The target is a Clan AA aspartic protease from Bacteroidota.

Target sequence: MIKSTRIPLQLIELEDSSFHIMIEARFKRTKGNLIIDTGASKTVLDYTFGKKIASSVKKIKEQNSSGINAMITDSHLAIIPSLVVGRLKIENYSCVLLDLSHVNALYQKYCDKSIAGLIGSDFLVLYQAIIDYEKKSMKLTLPDTKVLTK

Starting minibinder: NKMTTNEILRSFGLKDEREFSEAQEKFLRLAKESQRDGTPETIRKFFSYFFLLVRIIDKLLFNN

Every structure and binding outcome described here is a computational prediction, not a measurement.

The F27L/I57V/F62L variant, set against the starting design, is predicted to be a weaker binder. In the binder's helix 2, F27 lies against target H102 and V103, whereas leucine only grazes target I72. In helix 3, V57 keeps target L98 and adds I72 and T73, while L62 gives up target K42 and V96. Losing the ring that reaches H102 is one plausible cost, though this design does not separate the mutations. None is kept.

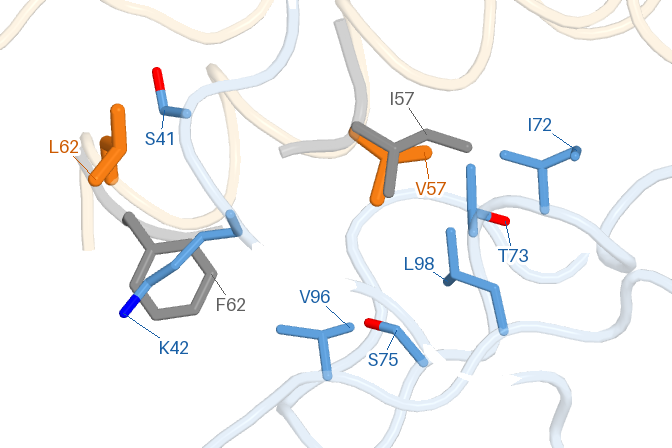
I57V and F62L, with old side chains in gray, new ones in orange, and target residues including K42, I72, V96 and L98 in blue. Dashes in these pictures mark polar contacts in a single prediction; only those that persist from model to model count as bonds in the text.

For R44H/F47T/K59T, the predicted outcome is far looser binding than the starting design, which stays in place. All three sit in helix 3. F47 contacts target L14, H20, L106 and Y107, but the small, polar threonine reaches only H20. H44 replaces a salt bridge to target E15 with a hydrogen bond, and position 59 has little contact to lose. Vacating the largely hydrophobic patch around F47 is probably the main cost.

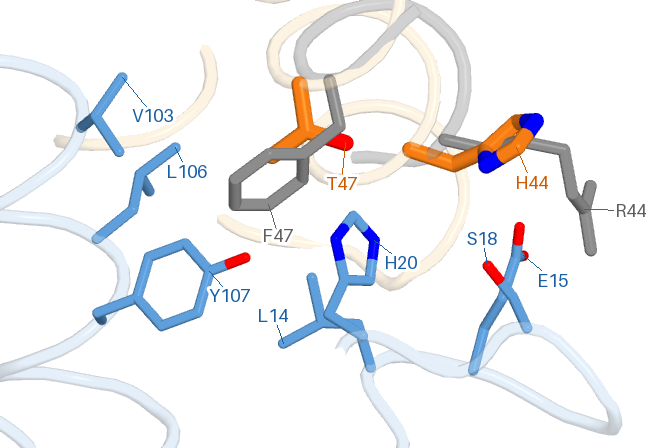
F47T and R44H with target L14, E15, H20, L106 and Y107.

What F27Y/R55H does is boost predicted binding over the starting design. Y27 keeps an aromatic ring on target H102. In helix 3, H55 trades arginine's salt bridge with target D37 for a hydrogen bond and direct packing, still touching target G39 and A40. Nearby, binder D58 gains hydrogen bonds to target S41, although binder F51 loses target I35 and L118. The compact histidine may let the helix settle against this loop, but neither mutation is tested alone. Both are carried forward.

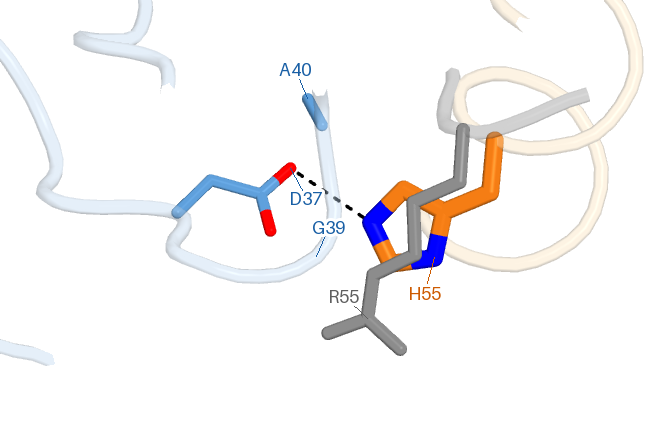
R55H with target D37, G39 and A40.

The binder with Y27V/L61T is a weaker predicted hit than the best design so far. Valine loses target H102 and only brushes I72, much as leucine does at this position. Near the end of helix 3, T61 keeps leucine's contact with target I60. The repeated pattern suggests that position 27 needs the reach of an aromatic ring. Both mutations are dropped.

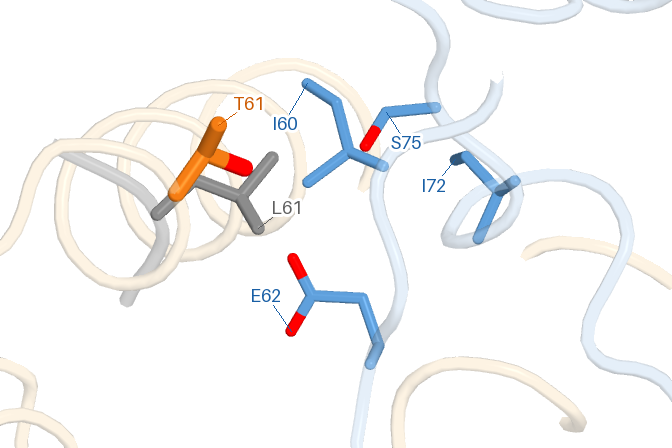
L61T with target I60, E62, I72 and S75.

Next is the binder carrying R36Q/H55Y/I57F, which is predicted to fall far short of the best design so far. Y55 touches target G39 but loses D37 and A40, and binder D58 loses its hydrogen bonds to the backbone of target S41 and K42. Tyrosine may be too bulky for this loop. F57 also leaves target L98 and M71, resting on I72 and T73, while position 36 stays marginal. The design is set aside.

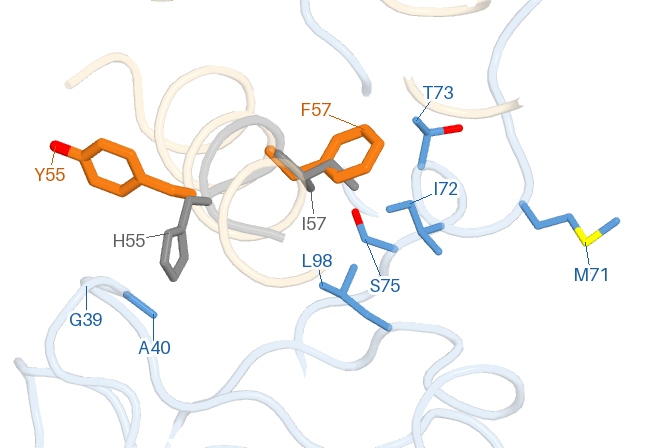
I57F and H55Y with target G39, A40, I72, T73 and L98.

The S21A/D37N change is neutral for predicted binding. A21, in helix 2, gives up serine's contact with target I68. The binder's own D37, a loop residue, only skims target Y110, and asparagine there has no stable partner. Both contacts appear dispensable, and the best design so far is unchanged.

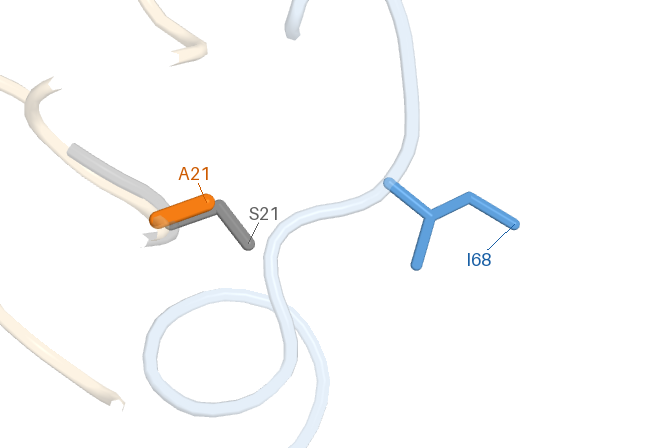
S21A with target I68.

The E17D/L28I/L61N variant, set against the best design so far, is predicted to be a stronger binder. N61 still lies against target I60 and adds a hydrogen bond to target S75, which leucine's hydrocarbon side chain cannot make. In helix 2, I28 keeps target H102 and adds I72, which binder Y27 now touches too. The shorter D17 leaves target I68 and just grazes N64. Either the hydrogen bond or the added packing could explain the gain at this stage, and all three mutations are carried forward.

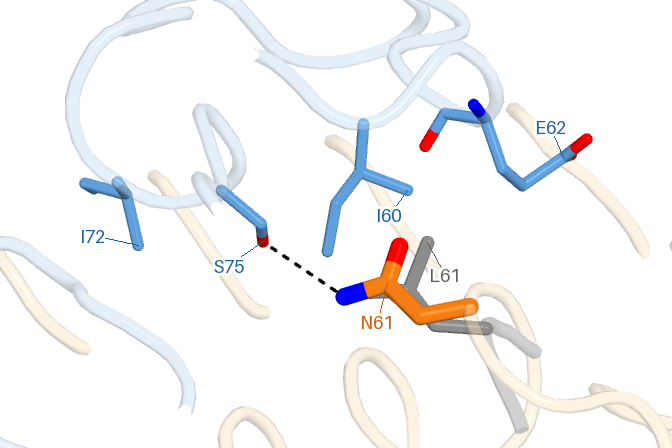
L61N with target I60, E62, I72 and S75.

For P40G/F47L/V54Y, the computed outcome is a far looser binder than the best design so far. Of F47's target partners, L14, H20, V103 and Y107, leucine keeps only Y107. Y54 adds target L98 to valine's contact with L118, and G40 remains peripheral. The whole binder shifts, pulling its Y27 off target I72 and H102 and breaking its S34 backbone hydrogen bond to target Y110. Removing bulk at one point on helix 3 while adding it at another may unseat the helix. Nothing is retained.

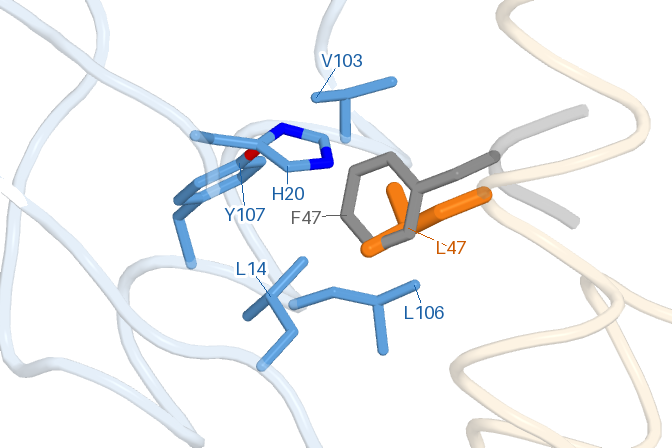
F47L with target L14, H20, V103, L106 and Y107.

What I57V/F62I does, in essence, is leave predicted binding as it was. V57 holds the same target residues as isoleucine, T73 and L98. I62 loses target K42 and V96, while binder F50 and L53 pick up target I72. The ring at 62 thus seems replaceable, which points further toward F27L as the liability in the first design. The best design so far stands.

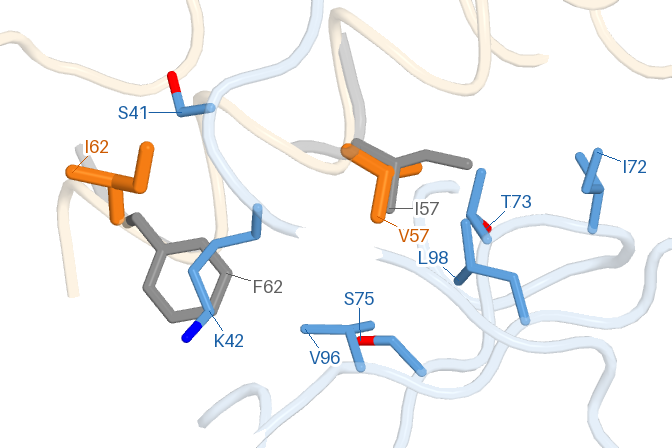
I57V and F62I with target S41, K42, T73, V96 and L98.

The binder with D17E/I28L is predicted to be comparable to the best design so far. E17 makes no lasting contact, and L28 keeps target H102 but loses I72. Because these mutations restore the starting residues while leaving N61 in place, they single out L61N as the likely source of the earlier gain, presumably through its hydrogen bond to target S75. D17 and I28 stay, since reverting them brings no advantage.

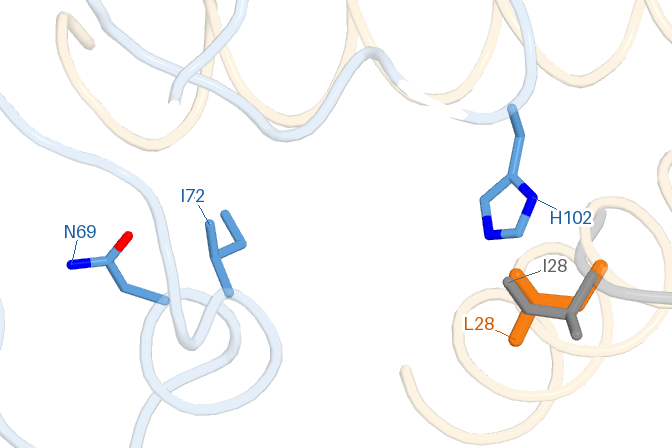
I28L with target N69, I72 and H102.

Next comes the binder carrying I43H/F46Y/F51W, which is predicted to bind far less well than the best design so far. It cannot be placed reliably on the target, so only the old contacts offer clues. I43 lies against target E15 and Y110, F46 against target H102, V103 and L106, and F51 against target D37. A buried hydroxyl at 46, a larger ring at 51 or added polarity at 43 could each disturb this face of helix 3. All are discarded.

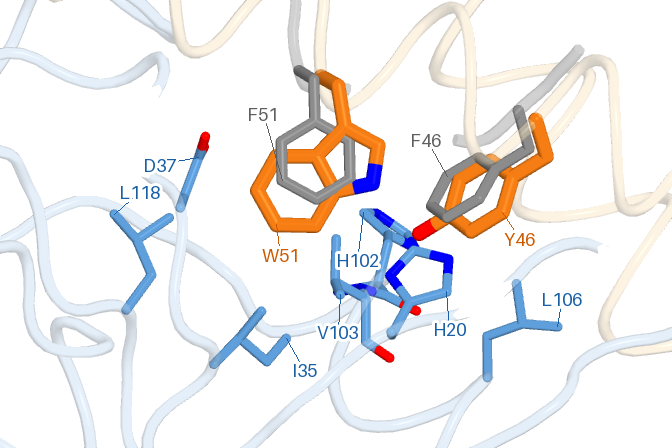
F46Y and F51W with target D37, H102, V103 and L106.

The F51N/I57L change badly hurts predicted binding. N51 hardly reaches target D37, and L57 moves from target T73 and L98 to I72. Binder H55 loses its hydrogen bond and packing with target D37, bonding instead to the G39 backbone, and binder V54 loses target L118. The F51 ring may help hold H55 in position, although the change at 57 could contribute as well. Neither mutation is kept.

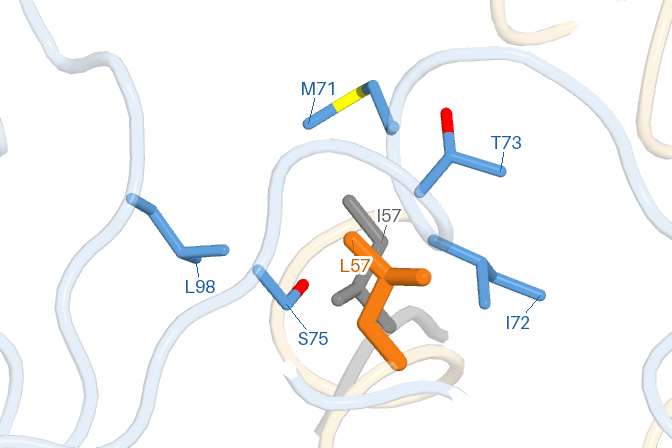
I57L with target I72, T73 and L98.

The Q35V/I43H variant, set against the best design so far, is expected to be a weaker binder. Late in helix 2, V35 keeps the backbone hydrogen bond to target K109 but rests on A105 instead of L106. H43 touches target E15 and Y110, just as isoleucine does. These modest contact changes do not clearly explain the loss, and Q35 and I43 remain.

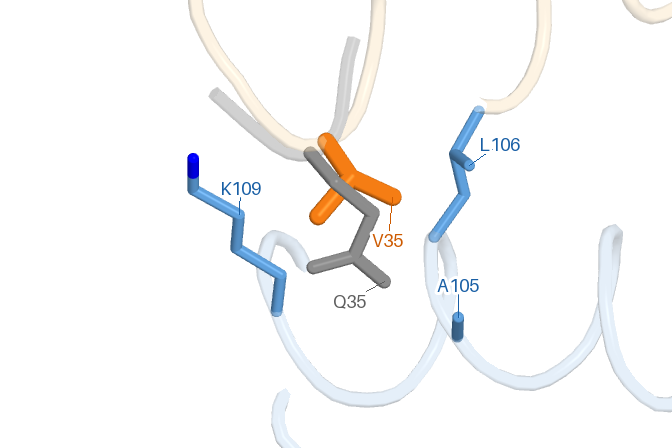
Q35V with target A105, L106 and K109.

For D17E/E41L, the predicted outcome is binding on par with the best design so far. Either acid at 17 only brushes target N64, and position 41 in helix 3 has no consistent target contact before or after. Binder P40 gains packing and R44 a salt bridge with target D16, without evident benefit. The mutations are not adopted.

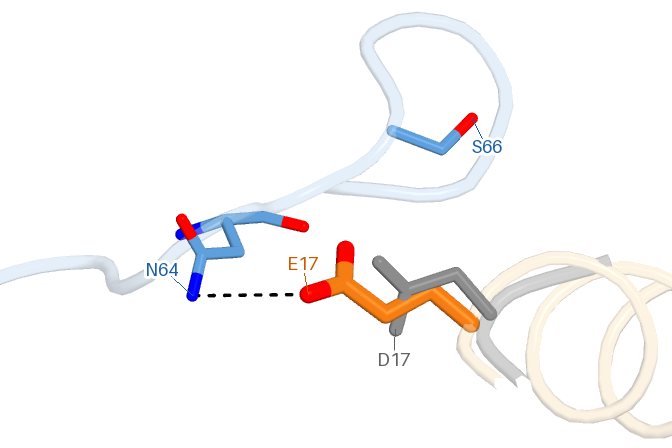
D17E with target N64 and S66.

What I43P/R44Y/L60Y does is sharply reduce predicted binding, and the model finds no dependable bound arrangement. In the best design so far, R44 and L60 have no stable target partners, whereas I43 contacts target E15 and Y110. Proline lacks the backbone amide hydrogen a helix relies on, so it may distort helix 3 here, though the tyrosines cannot be ruled out. The design is dropped.

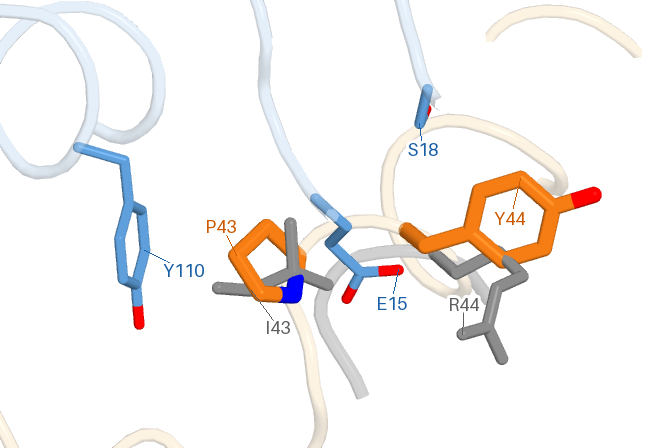
I43P and R44Y with target E15, S18 and Y110.

The binder with F50I/F62H is a far weaker predicted hit than the best design so far, and its placement is again uncertain. F50 normally sits among target L100, V103 and L118, and F62 against target K42 and V96. Since isoleucine is tolerated at 62, underfilling the hydrophobic site at 50 is the likelier cause, although histidine at 62 is not tested separately. Neither is carried forward.

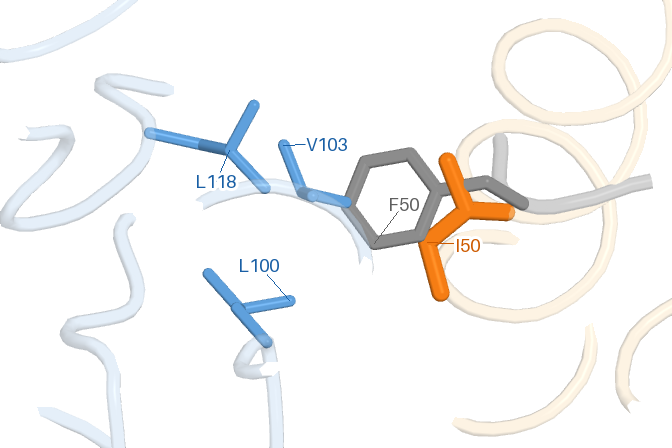
F50I with target L100, V103 and L118.

The best design overall is E17D/F27Y/L28I/R55H/L61N, which has a confidently modelled interface and is predicted to bind better than the start.

Final sequence: NKMTTNEILRSFGLKDDREFSEAQEKYIRLAKESQRDGTPETIRKFFSYFFLLVHIIDKLNFNN

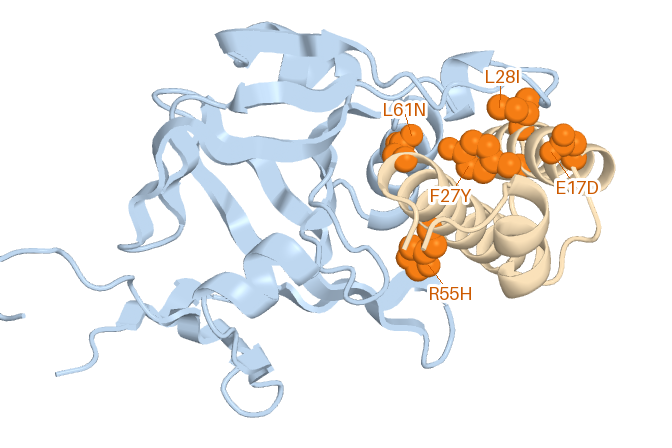
The final complex, with the target in pale blue, the binder in pale orange and the side chains that differ from the start as orange spheres.

For this target, the predictions favor an aromatic face on binder helix 3: F46 on target H102, V103 and L106, F47 on target L14, H20, V103 and Y107, and F50 on target L100, V103 and L118. Helix 2 supports it with an aromatic ring at 27 against target H102 and backbone hydrogen bonds to target K109 and Y110. Further along helix 3, the preference turns to compact polar side chains: H55, with F51 alongside, bonds to target D37, D58 to target S41 and K42, and N61 to target S75. Of the retained mutations, L61N has the clearest individual support. Isoleucine or valine at 57 keeps target L98 engaged, and isoleucine remains the safest choice at 43.

The predictions disfavor designs that shrink the rings at 27, 47, 50 or 51, put tyrosine at 54 or 55, use leucine or phenylalanine at 57, or place histidine or proline at 43, although each warning comes from mutations made in combination. Binder positions 17, 21, 28, 37, 41 and 62 each tolerate a substitution and appear to offer the most freedom.